# An antibody Fv against a CRM domain-containing protein

The target was a CRM domain-containing protein from Zetaproteobacteria, possibly a single domain of it, and the binder was a 224-residue antibody Fv. Every structure here was computed, and every effect on binding is a judgment drawn from a predicted interface, with nothing measured.

Target sequence: MALSSKERKELKARAHHLKPVIRIGQKGITENLVLETEQALDTHELIKVHIAGENGSECKASGLELARQSHAEVVDHIGKTTILYRKQQTQS

Starting design: VH: QVQLVQSGGGVVQPGRSLKLSCLASGYSYTDPASNWVKQRPGRGLEWIGRINRKGNYAHYNQDFKDRFTISRDKSKNTLYLQMNSLRPEDTAVYYCARTDEPLLLDWGQGTLVTVSS VL: DIQMTQSPSTLSASVGDRVTITCKASENIYNDLSWYQQKPGKAPKLLIYGASNLQTGVPSRFSGSGSGTDFTLTISSLQPDDFATYYCGQNYVILKTFGQGTKVEVK

Predicted complex (target, then binder):
């Protein structure tokens, strides 16, 4: 189930003052980047990703792909920044 | 020194299932084996997938995603490959491998699976 | 998917020969390439990582070069222990892929 409108709004507010902990650089989405992103999501649940690129459309596409590979939801995309969320699940 | 000891292979009929095991020793339980690789006789290496350190997310080669599942039991320091709806082309040696990101550094001895009528 | 193509598929050589194996990636993988050696009945063994870095314990007669899409494994003076099958594999993206292998056999 995707995030509700209310959940998304709350997550956007929490994300506003976060510093980027993940950066998509010149190499794009590498194995190391995906694994690092998953580890960051396991630690923080909500992270900010900075994307190197010339325009917001390319940056949005990269952010969406990283979310897909990292099993995360996209909360927001602002300029060269994408906000990812993945709620921890307790092992049943 | 790291050792990966595999088990669970054998001869099975098409359509059946097998669960392969890979036990890690010589390491703490926080860094167990994480990858599976297939090698058919006389053929090259084919990556099946990997599971993250927590064991809650896995990545798969699309060719295997619908029939194969990777899991682990942290309490037993054991990595598993569940193989369903087996086909003759699944006949191969299966290796588990530990990553020292991104490298497949330590490999198990391999487990032969034979799928035949 | 990133396809890895090795050549040759089979190579006949004598002890003392200089052996060269090539690996081509279908797209830029920078230097994120590894070479593996596999002997019959055994698991692959990592020889070279990052295109040119020798793994601990690998003899110095092995060397790797290249970047981008074209890579080379060289054995400067082939020894009896070097008759084996060699694979390249890319570590650039999470979906790992390997070349089809190069069998180095006695001439």
């Amino acid at each position: 189930m995707a995030l509700s409108s209310k959940e998304r709004k709350e997550l956007k507010a929490r994300a506003h003052h976060l510093k980027p902990v993940i950066r998509i650089g010149q190499k794009g989405i590498t194995e190391n980047l995906v694994l690092e992103t998953e580890q960051a999501l396991d630690t923080h649940e909500l992270i900010k990703v900075h994307i190197a690129g010339e325009n917001g459309s390319e940056c949005k596409a990269s952010g969406l792909e990283l979310a897909r590979q990292s099993h995360a939801e996209v909360v927001d995309h602002i300029g060269k920044t994408t906000i990812l969320y993945r709620k921890q699940q307790t092992q049943s | 020194q790291v050792q990966l000891v595999q088990s669970g292979g054998g001869v099975v009929q098409p359509g059946r299932s097998l669960k392969l095991s890979c036990l890690a020793s010589g390491y703490s339980y926080t860094d167990p084996a994480s990858n599976w690789v297939k090698q058919r006789p006389g053929r090259g290496l084919e990556w099946i997938g990997r599971i993250n350190r927590k064991g809650n997310y896995a990545h798969y080669n699309q060719d295997f995603k619908d029939r194969f599942t990777i899991s682990r039991d942290k309490s037993k320091n054991t990595l598993y490959l569940q193989m369903n709806s087996l086909r003759p082309e699944d006949t191969a040696v299966y290796y588990c491998a530990r990553t020292d990101e991104p490298l497949l550094l330590d490999w198990g001895q391999g487990t032969l699976v034979t799928v035949s009528s | 998917d990133i396809q890895m193509t090795q050549s040759p598929s089979t190579l006949s050589a004598s002890v003392g020969d200089r052996v060269t194996i090539t690996c081509k990636a279908s797209e830029n993988i920078y230097n994120d390439l590894s070479w593996y050696q596999q002997k019959p009945g055994k698991a692959p063994k990592l020889l070279i990582y990052g295109a040119s870095n020798l793994q601990t314990g690998v003899p110095s007669r092995f060397s790797g070069s290249g970047s981008g899409t074209d890579f080379t494994l060289t054995i400067s003076s082939l020894q009896p222990d070097d008759f084996a099958t060699y694979y390249c594999g890319q570590n650039y993206v999470i979906l790992k892929t390997f070349g089809q292998g190069t069998k180095v056999e006695v001439k």

Numbering runs sequentially along each chain and follows no antibody scheme. Binder residues are labelled VH or VL, and unlabelled residues belong to the target.

The starting Fv lay across a target helix and its neighbouring loops. On the helix, Glu31 formed salt bridges with VH Arg50 and VL Lys96. VL Ile94 rested against Glu31, Val34 and Leu35, and VH Arg50 and VH Glu101 also met Leu35.

On one side, VL Tyr30 packed against Lys27 and VL Asp32 paired with its charge, while VL Tyr92 hydrogen-bonded to the backbone at Lys27 and Glu31 and leaned on Thr30. On the other, VH Tyr57 lay against His71 and Arg86, VH His59 touched His71 and hydrogen-bonded to Glu38, and VH Lys54 reached Asp42.

Each round applied one or more replacements to the parent sequence, meaning the best design up to that point.

## Round 1. VL V93P

VL Val93, in CDR-L3, only grazed Ile29 and Glu31. With proline in its place, predicted affinity fell, and the parent sequence was kept.

The variant had no reliable docked structure, so its contacts could not be read. Proline restricts the backbone and removes an amide hydrogen, and it may have distorted the loop beside VL Tyr92.

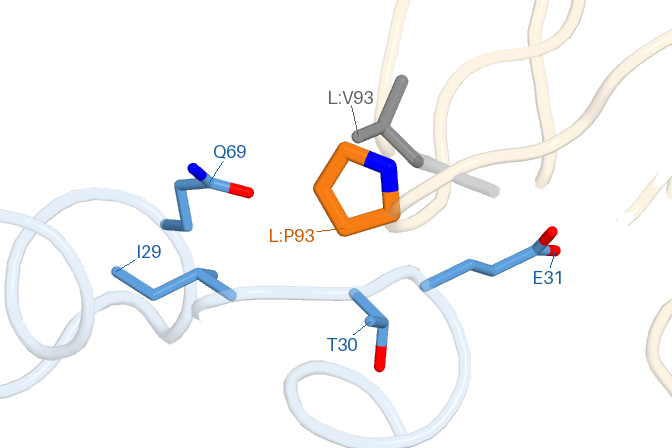
VL V93P is laid onto the parent pose near Ile29, Thr30, Glu31 and Gln69, with the old side chain gray, the new one orange and target residues blue. In every panel, a dashed line is a polar contact in that particular model; the description keeps to bonds found in a majority of the models.

## Round 2. VH R53A, VL I94V and VL K96S

VH Arg53 had no lasting contact with the target, VL Ile94 covered Glu31, Val34 and Leu35, and VL Lys96 formed a salt bridge with Glu31. The calculation disfavored the combination, and it was dropped.

No dependable pose emerged. Serine cannot supply the charge that lysine offered Glu31, which made VL K96S a reasonable suspect, although the three replacements were not separated.

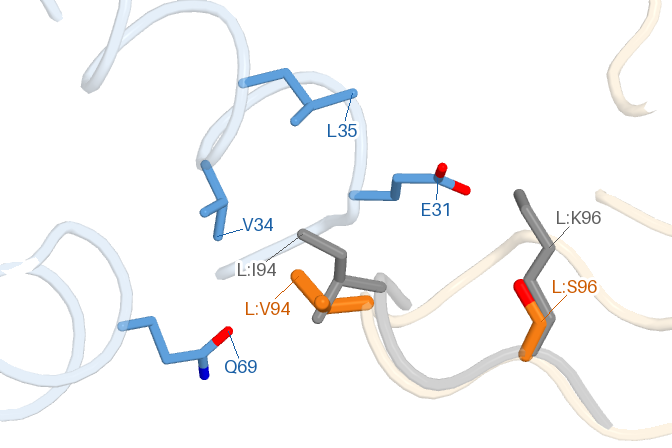
VL I94V and VL K96S are overlaid on the parent pose beside Glu31, Val34, Leu35 and Gln69.

## Round 3. VH T99Q

VH Thr99, in CDR-H3, made no consistent contact with the target. The glutamine variant was expected to be a stronger binder and became the parent sequence.

VH Gln99 hydrogen-bonded to Glu31, probably because its longer side chain could bring an amide to a carboxylate beyond threonine's reach. Elsewhere, the backbone of VH Ala58 gained a hydrogen bond to His71, while VH His59 lost its bond to Glu38.

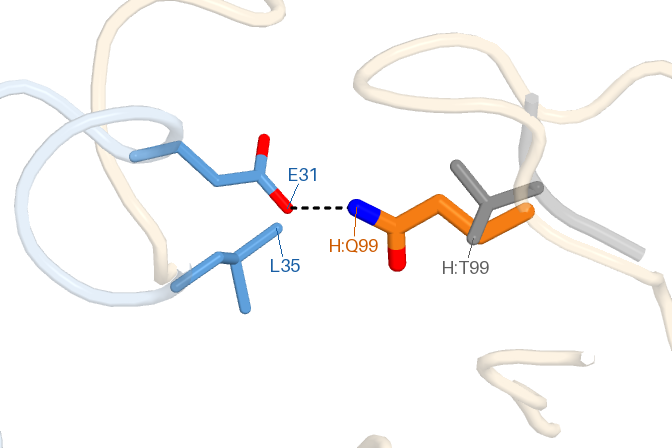
VH T99Q is shown with Glu31 and Leu35.

## Round 4. VH R50V

In the new parent sequence, VH Arg50 of CDR-H2 lay against Leu35 and formed its salt bridge with Glu38. Valine sent predicted affinity sharply down and was not retained.

The complex could not be modelled with confidence. A short hydrocarbon side chain might seem to suit Leu35, but it would leave this acidic stretch of helix without a long, positively charged partner.

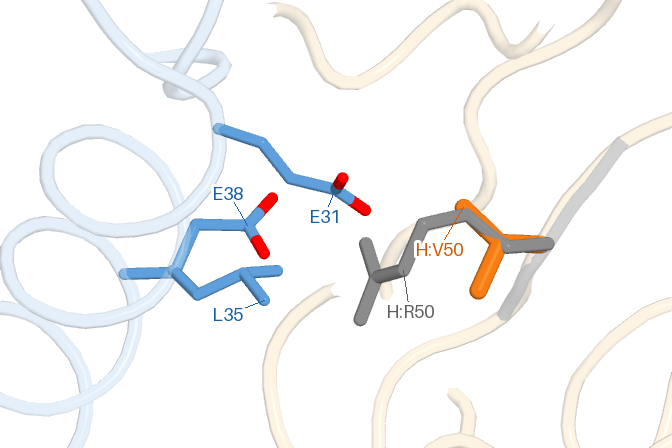
VH R50V is placed on the parent pose with Glu31, Leu35 and Glu38.

## Round 5. VL Y92F

VL Tyr92 packed against Lys27 and Thr30, hydrogen-bonded to the Lys27 backbone, and shared a main-chain hydrogen bond with Glu31. The phenylalanine variant was expected to be a much weaker binder, so tyrosine stayed.

Its placement on the target was uncertain. Since phenylalanine lacks only the hydroxyl, the bond from that group to the Lys27 backbone was probably an important anchor.

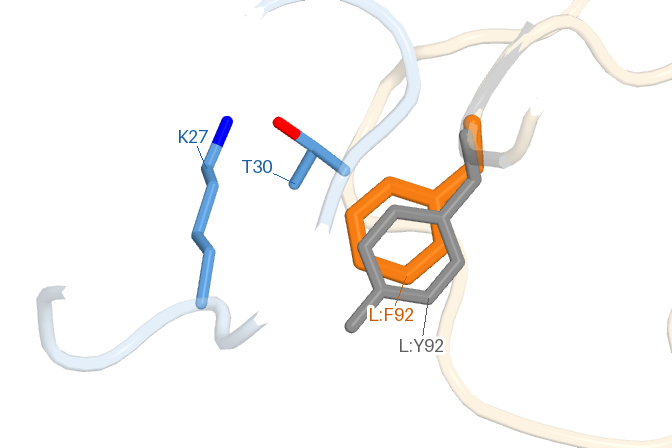
VL Y92F appears beside Lys27 and Thr30.

## Round 6. VL Y92N

The same VL Tyr92, which spanned Lys27, Thr30 and Glu31, was next changed to asparagine. The calculation strongly disfavored this replacement too, leaving the parent sequence as it was.

Again there was no trustworthy pose. Asparagine can donate hydrogen bonds, but it is much shorter and has no ring. Together, the two variants suggested that the site needed both aromatic packing and a polar group at the far end.

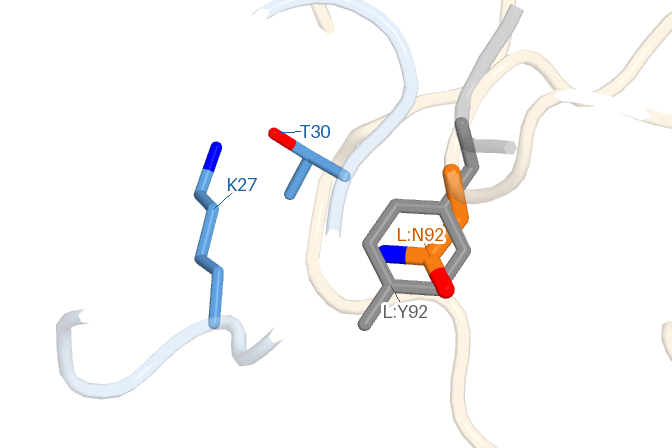
VL Y92N is drawn with Lys27 and Thr30.

## Round 7. VH R50L, VH A58P and VL Y30I

VH Arg50 contacted Leu35 and Glu38, the VH Ala58 backbone hydrogen-bonded to His71, and VL Tyr30 rested on Lys27. Predicted affinity dropped steeply when all three were replaced, and none was carried forward.

The model found no convincing arrangement. Leucine removed a charge, proline could have disturbed the backbone bond, and isoleucine removed a flat ring, so the loss could not be assigned to any one of them.

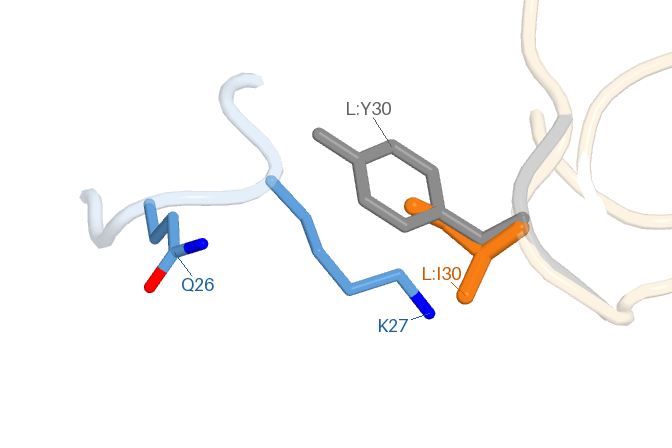
VL Y30I is superimposed on the parent pose near Gln26 and Lys27.

## Round 8. VL Y30Q

VL Tyr30, in CDR-L1, packed against Lys27. Glutamine at this position was expected to make a weaker binder and was set aside.

VL Gln30 still lay against Lys27, but that lysine lost its salt bridge with VL Asp32 and its packing with VL Tyr92. The tyrosine ring may have held the flexible lysine where these neighbours could engage it.

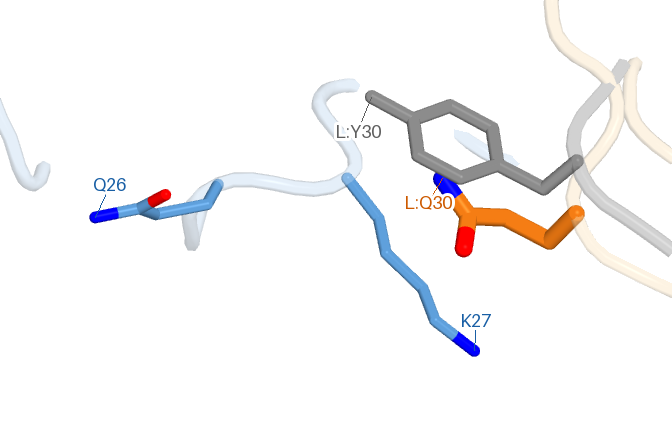
VL Y30Q is shown next to Gln26 and Lys27.

## Round 9. VL Y30T

Threonine was then tried in place of the VL Tyr30 ring that lay against Lys27. Predicted affinity declined, and the parent sequence stood.

VL Thr30 scarcely reached Lys27, and VL Tyr92 again stopped packing on it. A small hydroxyl-bearing residue was apparently a poor substitute for a broad aromatic face.

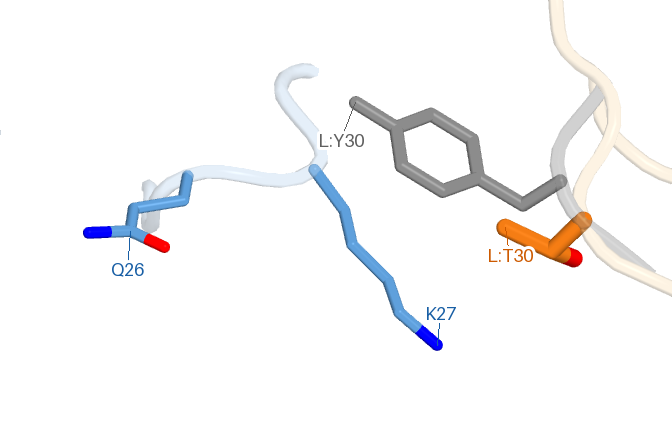
VL Y30T is pictured with Gln26 and Lys27.

## Round 10. VH N56Q, VL I94V and VL K96R

VH Asn56 only brushed Asp42 and Gln89, VL Ile94 sat on Glu31, Val34 and Leu35, and VL Lys96 paired with Glu31. The calculation favored this set, and all three replacements entered the parent sequence.

VH Gln56 packed against Gln89 and hydrogen-bonded to it. VL Val94 kept Glu31 and Val34 but gave up Leu35. VL Arg96 preserved the salt bridge and also packed against Glu31, and VH Arg50 regained its own bridge to that glutamate.

Longer reach toward Gln89 and a broad guanidinium group beside Glu31 could both have helped, but no replacement was isolated. The result did show that valine was acceptable at VL 94, at least in this company.

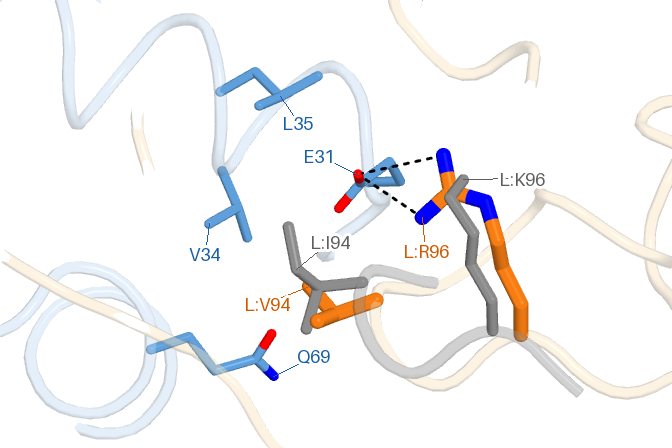
VL I94V and VL K96R are shown with Glu31, Val34, Leu35 and Gln69.

## Round 11. VH E101D

VH Glu101, in CDR-H3, by now made only glancing contact with Asn32 and Leu35. Shortening it to aspartate left predicted affinity about level, and glutamate was kept.

VH Asp101 packed against Leu35. The charge was unchanged, and the closer contact seemed to add little, as might be expected of a carboxylate beside a hydrophobic side chain.

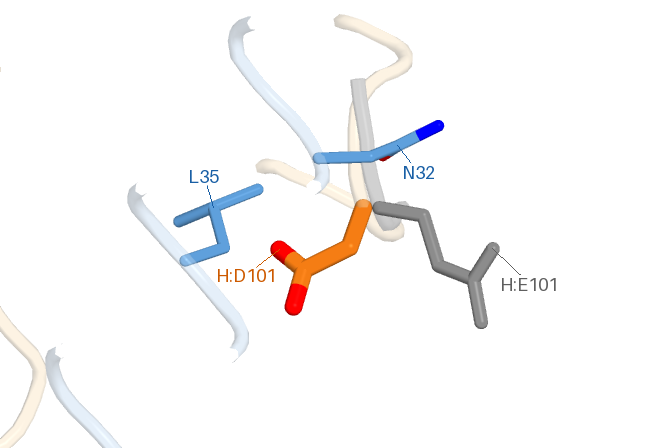
VH E101D is drawn near Asn32 and Leu35.

## Round 12. VH R53A

VH Arg53, in CDR-H2, had no persistent partner on the target. The calculation was essentially indifferent to its replacement by alanine, and the parent sequence did not change.

Alanine likewise stayed clear of the target. Although the background differed, this suggested that the loss in round 2 came from the VL replacements, most plausibly the removal of the charge at VL 96.

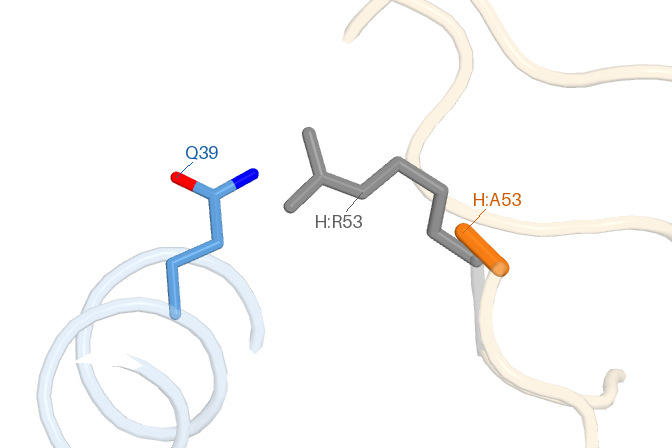
VH R53A is shown with Gln39.

## Round 13. VH R50K

VH Arg50 now formed salt bridges with both Glu31 and Glu38. Lysine preserved the charge, yet the variant was expected to be a weaker binder and was not adopted.

VH Lys50 paired with Glu31 alone. VH Glu101 came close to the like charge of Glu31, and VH Pro102 lost its packing on Asn32. Arginine's wide guanidinium group could probably span the glutamates in a way that lysine's compact amino group could not.

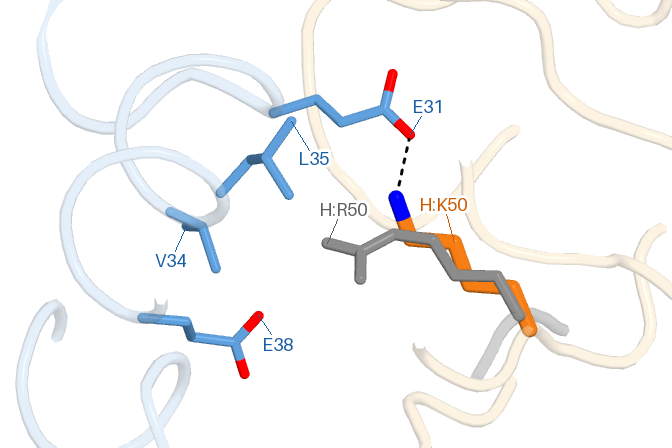
VH R50K appears with Glu31, Val34, Leu35 and Glu38.

## Round 14. VH P102S

VH Pro102, in CDR-H3, packed against Asn32. With serine there, predicted affinity rose, and the replacement joined the parent sequence.

VH Ser102 lay against Glu31 instead. No new hydrogen bond was seen, so the contacts explained the gain only in part. Freeing the backbone from proline may have let the loop settle around Glu31, with a small polar side chain next to the charge.

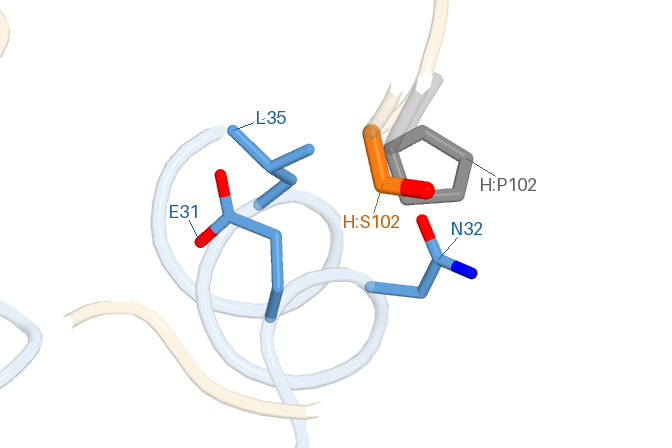
VH P102S is shown beside Glu31, Asn32 and Leu35.

## Round 15. VH Q99T, VH S102P and VL V94I

These replacements restored the starting residues at three positions. VH Gln99 had hydrogen-bonded to Glu31, VH Ser102 had packed against it, and VL Val94 had touched both Glu31 and Val34. The combination was heavily disfavored by the calculation and was discarded.

VH Thr99 made no stable contact, VH Pro102 only skimmed Glu31, and VL Ile94 sat loosely near Glu31, Val34, Leu35 and Gln69. Glu31 also lost its salt bridge with VH Arg50 and its packing with VL Arg96, while VH Pro32 came away from Leu35. The residues around Glu31 seemed to support one another, though their individual shares remained unknown.

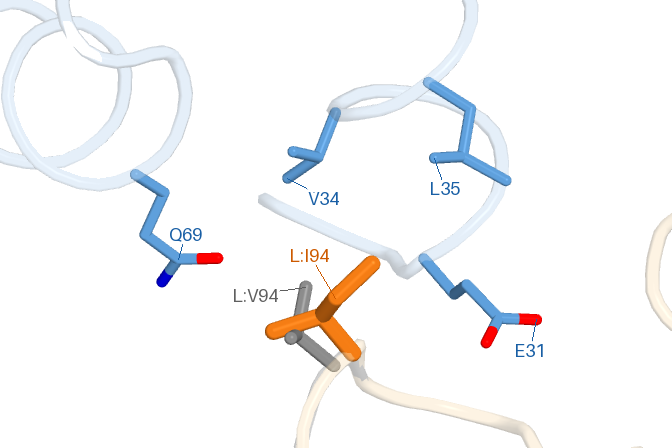
VL V94I is drawn with Glu31, Val34, Leu35 and Gln69.

## Round 16. VL Y30F

VL Tyr30, still lying against Lys27, was changed to phenylalanine. The variant was expected to bind about as well as the parent sequence, which was retained.

VL Phe30 packed on Lys27 as tyrosine had. Set beside the glutamine and threonine results, this implied that the ring mattered here and the hydroxyl was dispensable, in contrast to VL Tyr92.

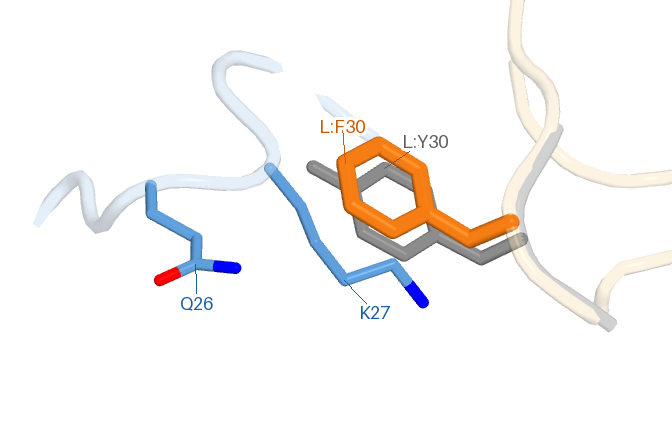
VL Y30F is pictured near Gln26 and Lys27.

## Round 17. VH P32F, VH A58D and VH H59S

VH Pro32, in CDR-H1, packed against Leu35, and the VH Ala58 backbone bonded to His71. VH His59 lay against Gln69 and His71 and hydrogen-bonded to the Gln69 backbone. Predicted affinity fell a long way with these replacements, and they were left behind.

VH Phe32 found no regular contact, and VH Ser59 made only faint ones with Gln69 and His71. VH Asp58 kept the backbone bond. VH Lys54 gained packing on Asp42, but VH Arg50 lost its bridge to Glu38 and VL Arg96 its packing on Glu31. Poorer fit at Leu35 and Gln69, or added negative charge near an acidic surface, could each have contributed.

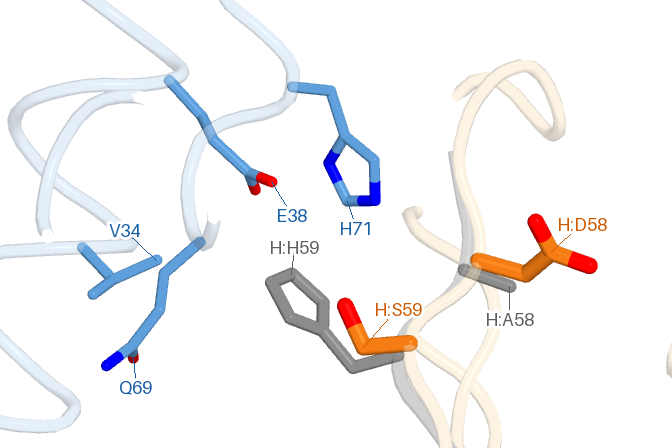
VH H59S and VH A58D are shown with Val34, Glu38, Gln69 and His71.

## Round 18. VH R50N

VH Arg50, the salt-bridge partner of Glu31 and Glu38, was replaced by asparagine. A far weaker binder was predicted, and arginine remained.

VH Asn50 hardly reached Glu31 and formed neither bridge, and VH Pro32 lost contact with Leu35. Across the variants at this position, charge and reach both appeared necessary: the neutral residues fared very poorly, and lysine only partly stood in for arginine.

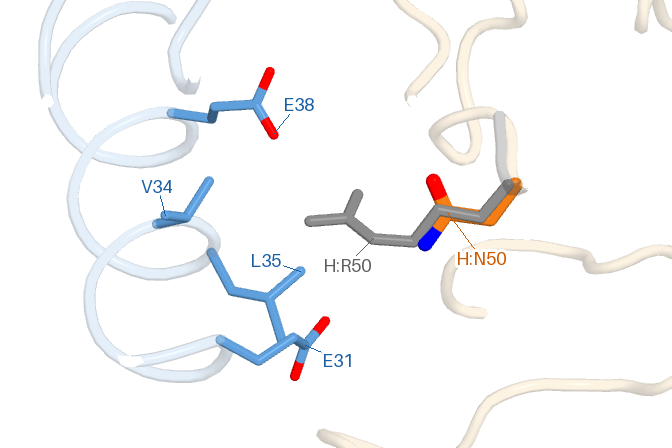
VH R50N is drawn with Glu31, Val34, Leu35 and Glu38.

## The final design

The best design was the parent sequence established in round 14. It carried VH N56Q, VH T99Q, VH P102S, VL I94V and VL K96R. Its interface was modelled with confidence, and it was expected to be a much stronger binder than the starting Fv.

Final design: VH: QVQLVQSGGGVVQPGRSLKLSCLASGYSYTDPASNWVKQRPGRGLEWIGRINRKGQYAHYNQDFKDRFTISRDKSKNTLYLQMNSLRPEDTAVYYCARQDESLLLDWGQGTLVTVSS VL: DIQMTQSPSTLSASVGDRVTITCKASENIYNDLSWYQQKPGKAPKLLIYGASNLQTGVPSRFSGSGSGTDFTLTISSLQPDDFATYYCGQNYVVLRTFGQGTKVEVK

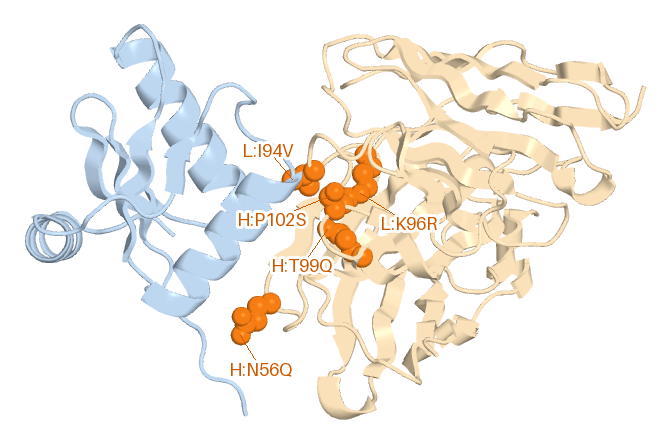
The whole final complex is shown with the target pale blue, the binder pale orange and the side chains that differ from the start as orange spheres.

## What the target asked of a binder

Above all, the predictions favored surrounding Glu31 with positive and polar partners. Arginine at VH 50 bridged Glu31 and Glu38, glutamine at VH 99 added a hydrogen bond, and serine at VH 102 fitted alongside. Arginine at VL 96 and valine at VL 94 completed the site, although these were favored only as part of a group.

At Lys27, the predictions favored an aromatic ring at VL 30, either tyrosine or phenylalanine, and specifically tyrosine at VL 92, with VL Asp32 supplying the opposite charge. On the other flank, the best model placed VH Gln56, VH Tyr57, the VH Ala58 backbone and VH His59 against Gln69, His71, Arg86 and Gln89, while VH Pro32 covered Leu35. None of these VH residues was tested alone.

The calculations tolerated alanine at VH 53 and either acidic residue at VH 101. They argued against shortening or neutralizing VH Arg50, removing the ring at VL 30 or the hydroxyl at VL 92, placing proline at VL 93 or VH 102, and, less certainly, giving up the positive charge at VL 96.